# An antibody Fv at the surface of glutaredoxin

The target, glutaredoxin: MKAVVYSRDNCQWCDRVRQLFKSVDIKYIEYKYGVDYTKQEFQQEFGCDATFPQIQIDNKHIGGCKDTLHYLKTKNLI

The starting Fv: VH: EVQLVESGGGLVQPGGSLRLSCATSGYTDNIFADHWVRQAPGKGLEWVASIDTDDDTPNYNQRFKGRFTISLDKSKRTAYLQMNSLRAEDTAVYYCASDFIIFGLYWGQGTLVTVSS VL: DIQMTQSPSSLSASVGDRVTITCRASQSVDDDDGDFLHWYQQKPGKAPKVLISYDDLLASGVPSRFSGSGSGTDFTLTISSLQPEDFATYYCQHEYNDIATFGQGTKVEIK

The two are predicted to dock like this:
Amino acid sequence: MKAVVYSRDNCQWCDRVRQLFKSVDIKYIEYKYGVDYTKQEFQQEFGCDATFPQIQIDNKHIGGCKDTLHYLKTKNLI
Amino acid sequence: EVQLVESGGGLVQPGGSLRLSCATSGYTDNIFADHWVRQAPGKGLEWVASIDTDDDTPNYNQRFKGRFTISLDKSKRTAYLQMNSLRAEDTAVYYCASDFIIFGLYWGQGTLVTVSS
Amino acid sequence: DIQMTQSPSSLSASVGDRVTITCRASQSVDDDDGDFLHWYQQKPGKAPKVLISYDDLLASGVPSRFSGSGSGTDFTLTISSLQPEDFATYYCQHEYNDIATFGQGTKVEIK
Repeated sequence: MKAVVYSRDNCQWCDRVRQLFKSVDIKYIEYKYGVDYTKQEFQQEFGCDATFPQIQIDNKHIGGCKDTLHYLKTKNLI
Repeated sequence: EVQLVESGGGLVQPGGSLRLSCATSGYTDNIFADHWVRQAPGKGLEWVASIDTDDDTPNYNQRFKGRFTISLDKSKRTAYLQMNSLRAEDTAVYYCASDFIIFGLYWGQGTLVTVSS
Repeated sequence: DIQMTQSPSSLSASVGDRVTITCRASQSVDDDDGDFLHWYQQKPGKAPKVLISYDDLLASGVPSRFSGSGSGTDFTLTISSLQPEDFATYYCQHEYNDIATFGQGTKVEIK
């Protein structure tokens, strides 16, 4: 299982997602706002109302941190 | 399974000091913070302090004005609460609780601190 | 700092009743997609135990009659069909910047 995290600085839910993936041993790569992508690219990919973070698992867009928690619960990983 | 055991409570006179301990055992790799929470008799829960288990950063409830200090001995998997200048209103059951990120706080059984002449 | 106001302070209800407990945060901290809001049950003489994490995630082993909802400043714990073993005090707890804040509690008594 592989994950991708789209994050930003000063984001407590981004911190929580990192902690979550470490605790359940899910490998992830992280792209950071202002380093790896722009606001326009983020909104183009995820929508103009999208918030941080955005999570993909096995090439499927899952959503934010709360969506990821629910997804992992349905997979019995938490 | 994670187990938390508080110790060090007891009777102390006003102005005295006491050090509480919270020993943690089990699957502790997923604990990201340790907390102290107190409950006066017949009252609700009051957060006291926390400490980050990775970098040892403490956070305090400002109400205690520096009288309490949280610390962590990682080699013993034990968190401490040093309480100084104790007052009668500090009488409470003191719980330790661990931030187990997936499931919220996991709590010990508590230790009673009584501050009385 | 965030203050949590929980209501009601106490209630009495019959077995089978739907019970609703609310928490209100003094300000919203939900500028990212989620909340750090948890619910605990405490029975007399016992330590609290988690019922609901992250607004609505049911903890393992907790009966499905418990549910959580809400966002922003307003959060709700619901017991859909109150059972005798649900006599307890319930607390909400909010977390922001490593500071935990508890509501004052709601004591649930069975008629």

The site spans two helical stretches of the target, Gln12 to Ser23 and Cys65 to Lys73, together with nearby loops. Binder residues are marked HC (heavy chain) or LC (light chain) and numbered sequentially along each chain; unmarked residues belong to the target. All structures and outcomes here are model predictions, not experimental findings. Each round modifies the template, the best design so far.

## The LC loops and HC CDR3

Round 1 puts tyrosine in place of LC Asp33, threonine in place of LC Asp55 and tyrosine in place of LC Leu57. The original residues, respectively, lie near the like-charged Asp67, form a salt bridge with Lys66, and pack against Leu69 and Lys73. Modelled with the target, this variant is seemingly a weaker binder. It cannot be placed reliably, so the cause is unclear, and the template stands.

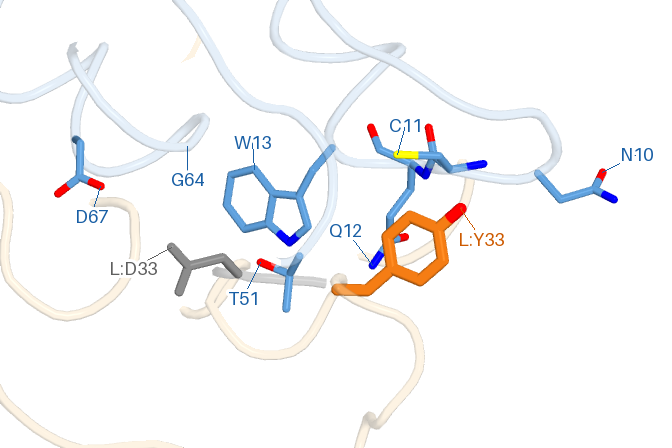
LC Tyr33 overlaid on the template's pose near Trp13 and Asp67, with the old side chain gray, the new one orange and target residues blue. Only one of the repeated predictions is pictured each time, with dashes for its possible hydrogen bonds; the text counts only contacts that most of the models share.

Round 2 introduces glutamate in place of both HC Ile101, which packs against Arg16 and Leu20, and LC Asp32, which pairs with Arg8 and touches Trp13. The substitutions are predicted to strengthen binding greatly, and the variant becomes the template. HC Glu101 rests on Ser23, while HC Ile102 moves onto Arg16 and Gln19. LC Glu32 packs against Thr51 and hydrogen-bonds to the Phe52 backbone, plausibly thanks to its longer reach. Neither substitution can be credited alone.

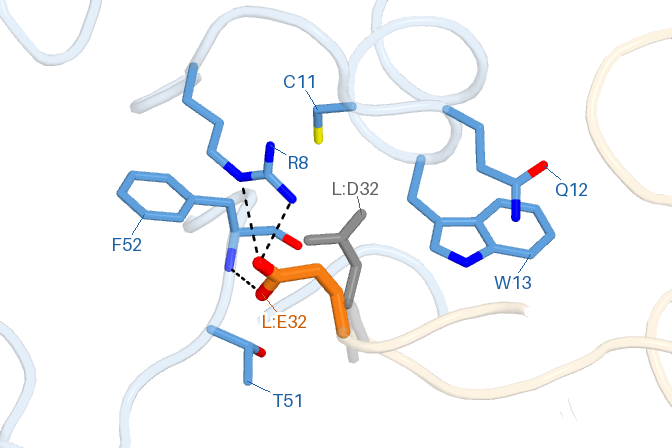
Glutamate in place of LC Asp32, near Arg8, Thr51 and Phe52.

Round 3 puts leucine in place of both HC Glu101 and HC Phe103, and isoleucine in place of LC Gly34. The glutamate touches Ser23, the phenylalanine covers Leu20, Leu69 and Ile78, and the glycine backbone hydrogen-bonds to Trp13. Were the binder to take on all three, the predicted result would be a large loss of binding. HC Leu101 only grazes Ser23, and HC Leu103 keeps just Ile78. LC Ile34 packs against Trp13 and Cys65 without the backbone bond, which may depend on glycine's flexibility.

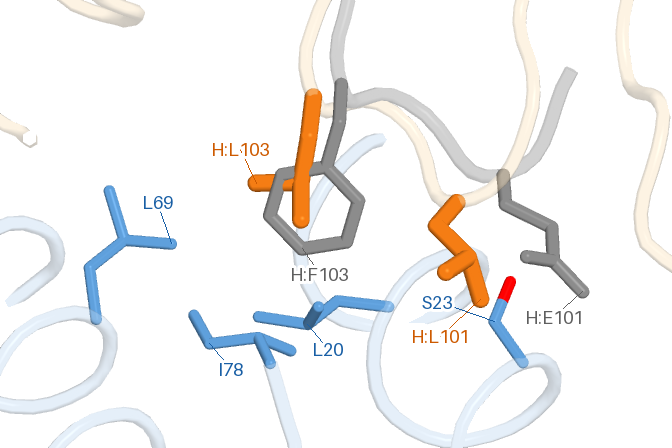
HC Leu101 and HC Leu103, with Leu20, Ser23, Leu69 and Ile78.

## The HC loops along the Gln12–Ser23 helix

Round 4 combines tyrosine in place of HC Phe32, which lies against Gln19 and Lys22, with leucine in place of HC Glu101, the partner of Ser23. The modelled variant appears to be a much weaker binder. Both new side chains turn to Arg16, with HC Tyr32 also touching Gln19 and HC Leu101 touching Leu20. HC Ile102 loses Arg16 and Gln19, suggesting that the new packing displaces a better arrangement.

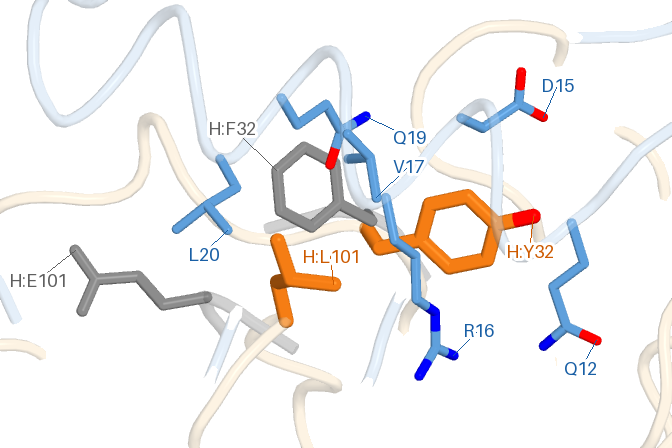
HC Tyr32 and HC Leu101 near Arg16, Gln19 and Leu20, with the template overlaid on the new pose.

Round 5 places lysine and tyrosine in CDR2, in place of HC Asp54 and HC Asp55 respectively; neither aspartate touches the target consistently. The pair is predicted to weaken binding sharply. HC Lys54 forms a salt bridge with Asp15 but approaches the positive Arg18, and HC Tyr55 merely brushes Asn10. The pose shifts, and the new bridge apparently fails to repay the lost contacts with Lys22 and Ser23.

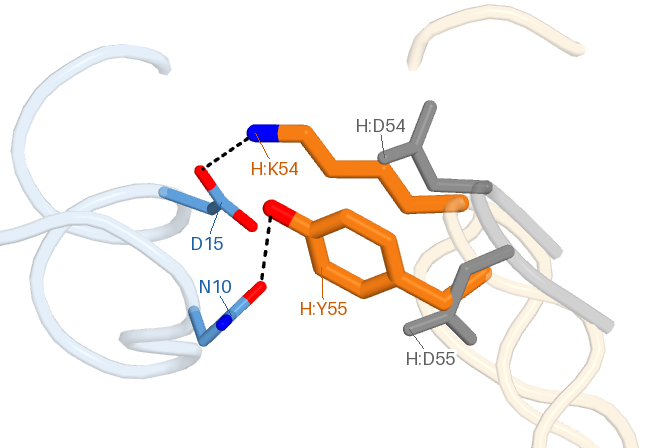
HC Lys54 and HC Tyr55 near Asp15 and Asn10, with the template overlaid on the new pose.

Round 6 tests only lysine in place of the non-contacting HC Asp54. Were the binder to adopt it, a loss of binding would be expected. The lysine finds no steady partner, yet neighbouring loops again let go of Lys22 and Ser23. Direct contacts do not explain this, although added positive charge may suit this basic surface poorly.

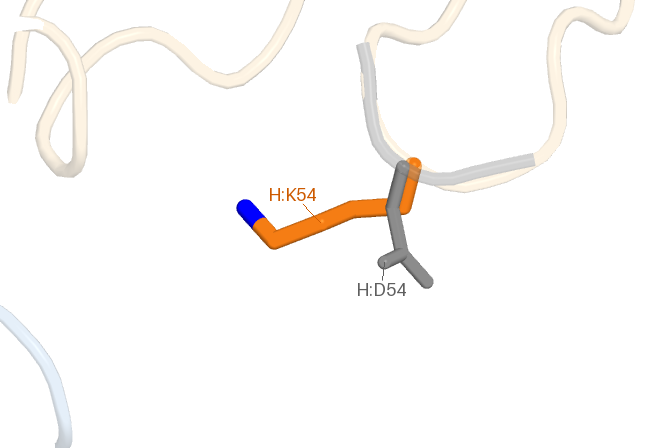
Lysine in place of HC Asp54, with the template overlaid on the new pose and no target residue close enough to show.

Round 7 isolates leucine in place of HC Glu101, which rests on Ser23. In the model, this variant is seemingly a weaker binder. The leucine settles against Gln19 and Leu20, while HC Asn30 loses Ser23 and HC Ile102 loses Gln19. Glutamate may hold the loops nearer the end of the helix, whereas a hydrophobic side chain tends to seek Leu20.

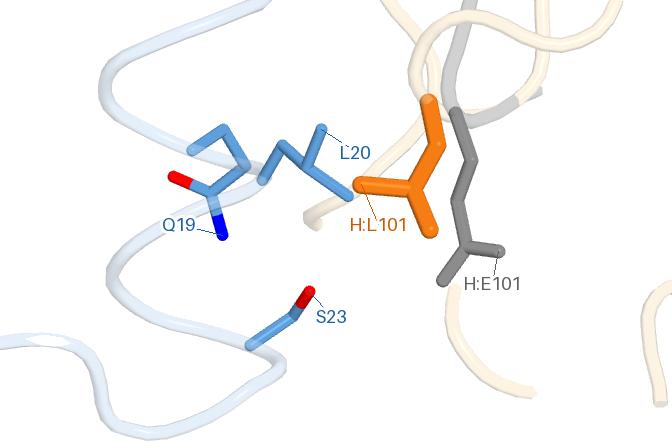
HC Leu101 near Gln19, Leu20 and Ser23, with the template overlaid on the new pose.

## The Leu69 patch and the surroundings of Trp13

Round 8 puts aspartate in place of LC Leu57, which packs against Leu69 and His70. This substitution is predicted to weaken binding severely. The aspartate forms a salt bridge with Lys73, but the leucine's packing disappears, as does the hydrogen bond from LC Asp56 to His70. An exposed ion pair is probably poor compensation for uncovering a nonpolar patch.

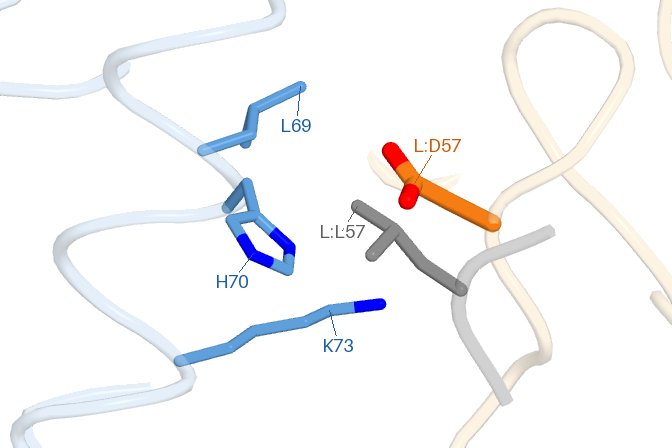
Aspartate in place of LC Leu57, beside Leu69, His70 and Lys73.

Round 9 brings valine in place of HC Ile102, glutamine in place of LC Asp30 and arginine in place of LC Tyr54. The isoleucine touches Arg16, Gln19 and Leu20, the aspartate has no steady partner, and the tyrosine packs against Trp13 and Leu69. Were the binder to carry these, the computed result would be a large loss of binding. No dependable pose emerges. Arginine near Arg16 and Lys66 is a plausible culprit, but is not tested separately.

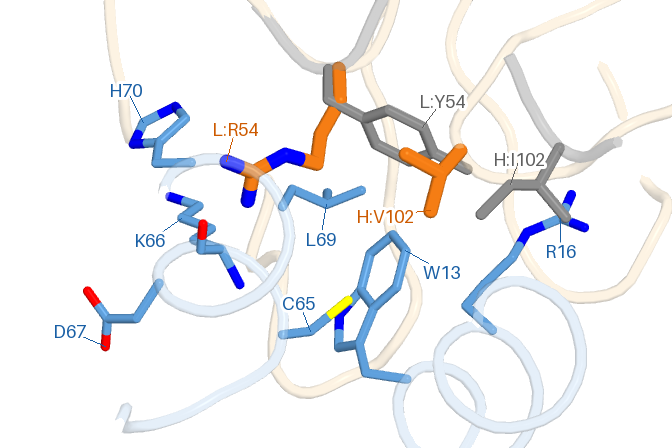
LC Arg54 and HC Val102 overlaid on the template's pose, near Trp13, Arg16, Lys66 and Leu69.

Round 10 puts proline in place of both LC Asp31 and LC Glu32, and valine in place of LC Phe36. The aspartate makes no lasting contact, the glutamate holds Thr51 and the Phe52 backbone, and the phenylalanine touches Trp13. The modelled variant looks a far weaker binder. LC Pro32 keeps Thr51 and LC Val36 keeps Trp13, but the Phe52 hydrogen bond is gone, and LC Tyr96 leaves Gln12. Consecutive prolines may also constrain the loop unfavorably.

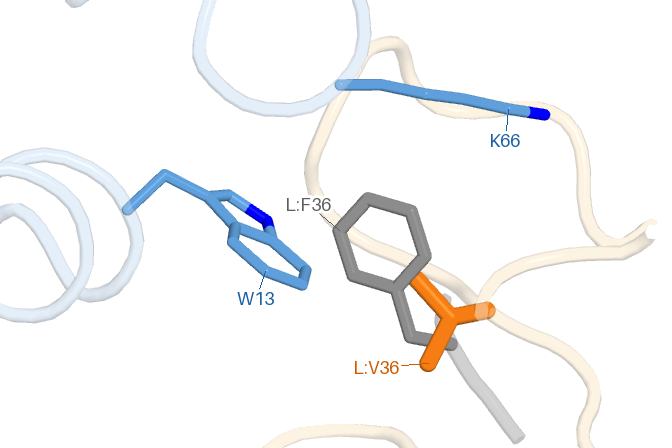
Valine in place of LC Phe36, near Trp13 and Lys66.

## The CDR1 loops and their neighbours

Round 11 tries lysine in place of HC Asp29, whose backbone hydrogen-bonds to Lys22. The substitution is predicted to weaken binding. The lysine makes only glancing contact with Ser23 and Asp25, while HC Asn30 and HC Glu101 both lose Ser23. Repulsion from Lys22 may unsettle this edge.

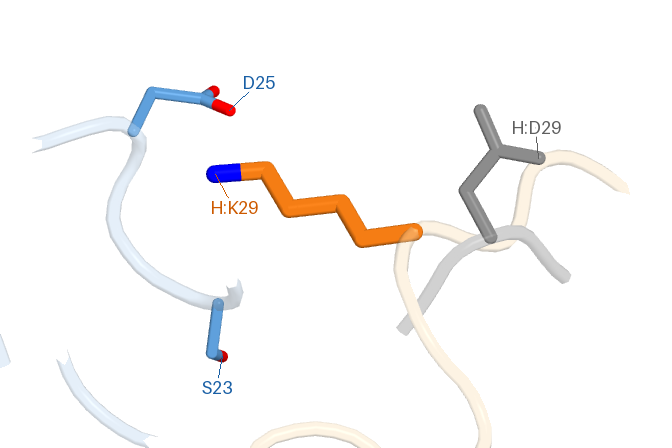
HC Lys29 near Ser23 and Asp25, with the template overlaid on the new pose.

Round 12 puts leucine in place of LC Glu32, the partner of Thr51 and Phe52. Were the binder to take it on, the expected result would be a loss of binding. The leucine packs against Arg8 instead. Its side chain cannot accept a hydrogen bond from the Phe52 backbone, which likely accounts for the decline.

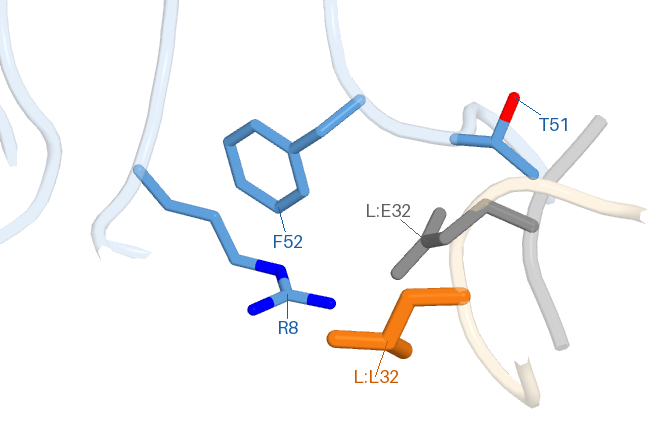
Leucine in place of LC Glu32, with Arg8, Thr51 and Phe52.

Round 13 introduces methionine in place of LC Phe36, which touches only Trp13. Modelled in the complex, this variant is seemingly a stronger binder, and it becomes the template. The methionine reaches Gln12, Trp13 and Arg16, while LC Asp33 gains a hydrogen bond to the Lys66 backbone. A long, flexible side chain probably follows this surface better than a rigid ring or a short branched one.

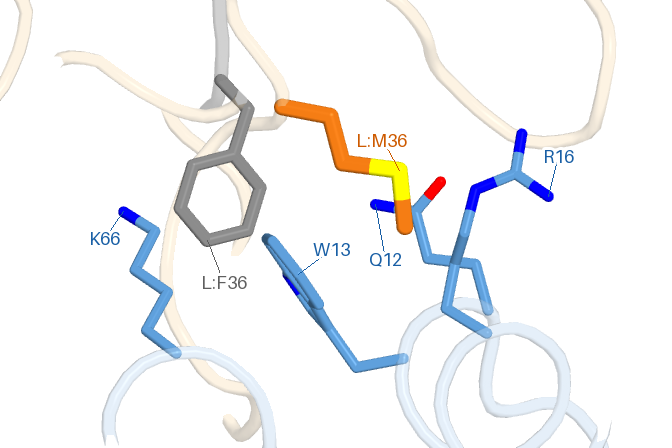
Methionine in place of LC Phe36, among Gln12, Trp13, Arg16 and Lys66.

Round 14 combines valine in place of HC Asp29, threonine in place of HC Ile102 and leucine in place of HC Phe103. The old residues contact, in turn, Lys22; Arg16, Gln19 and Leu20; and Leu69 and Ile78. Together the substitutions are predicted to strengthen binding, and all are carried forward. HC Val29 has no steady partner, HC Thr102 keeps the isoleucine's contacts, and HC Leu103 retains only Ile78. LC Leu57 gains Lys73, but the contacts do not clearly explain the improvement or assign it to any one substitution.

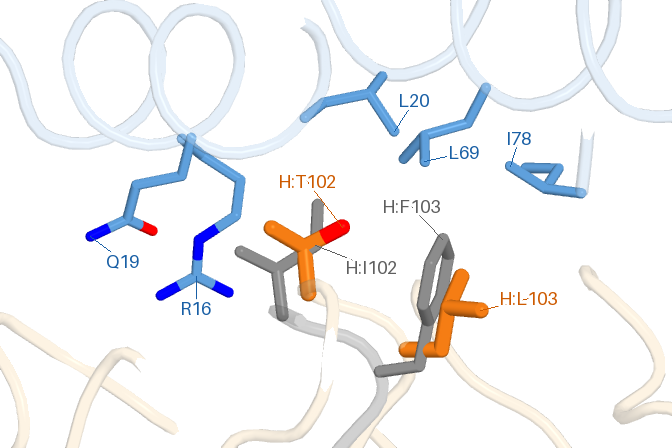
HC Thr102 and HC Leu103, with Arg16, Gln19, Leu20, Leu69 and Ile78.

Round 15 puts tryptophan in place of LC Leu57, which now packs against Leu69, His70 and Lys73. Were the binder to accept it, the predicted result would be a large loss of binding. Tryptophan touches the same residues, but distant contacts fail: HC Glu101 with Ser23, LC Asp30 with Trp13, and LC Glu32 with Thr51. The bulky ring may lever the Fv out of position.

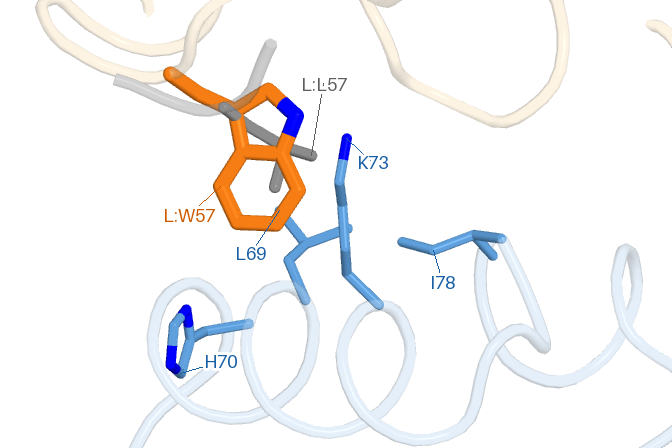
Tryptophan in place of LC Leu57, near Leu69, His70, Lys73 and Ile78.

## The whole interface

The best design comes from round 14. It carries HC Val29, HC Glu101, HC Thr102, HC Leu103, LC Glu32 and LC Met36, and is predicted to bind far better than the starting Fv, with a confidently modelled interface.

Its sequence: VH: EVQLVESGGGLVQPGGSLRLSCATSGYTVNIFADHWVRQAPGKGLEWVASIDTDDDTPNYNQRFKGRFTISLDKSKRTAYLQMNSLRAEDTAVYYCASDFETLGLYWGQGTLVTVSS VL: DIQMTQSPSSLSASVGDRVTITCRASQSVDDEDGDMLHWYQQKPGKAPKVLISYDDLLASGVPSRFSGSGSGTDFTLTISSLQPEDFATYYCQHEYNDIATFGQGTKVEIK

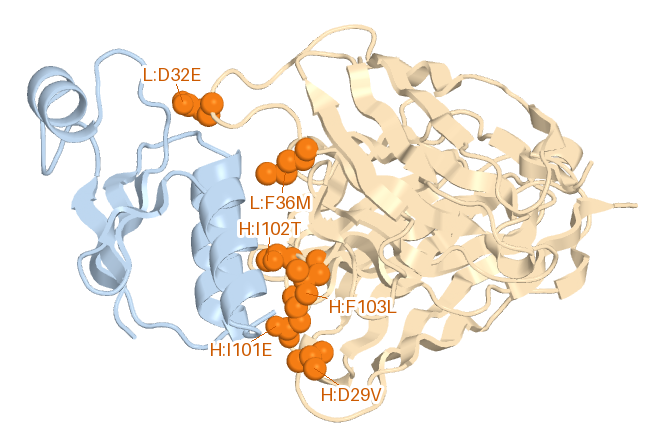
The final complex, with the target pale blue, the binder pale orange and the side chains that differ from the start as orange spheres.

The predictions favor acidic partners for the target's basic residues: HC Asp99 and LC Glu95 for Arg16, LC Asp55 for Lys66, and LC Glu32 for Arg8 and the Phe52 backbone. Around Trp13 they favor flexible methionine at LC 36, accompanied by LC Gly34 and LC Tyr54, although these last two are varied only in combinations. The Leu69 patch is best served by a medium-sized aliphatic residue, LC Leu57. Along the other helix, glutamate is preferred to leucine at HC 101 beside Ser23, while threonine at HC 102 suffices against Arg16, Gln19 and Leu20.

The same predictions argue against lysine at HC 29 or HC 54, leucine at LC 32, and either aspartate or tryptophan at LC 57. On this surface, a new salt bridge or a larger side chain appears to be a poor trade when it disturbs the contacts at the edges of the site.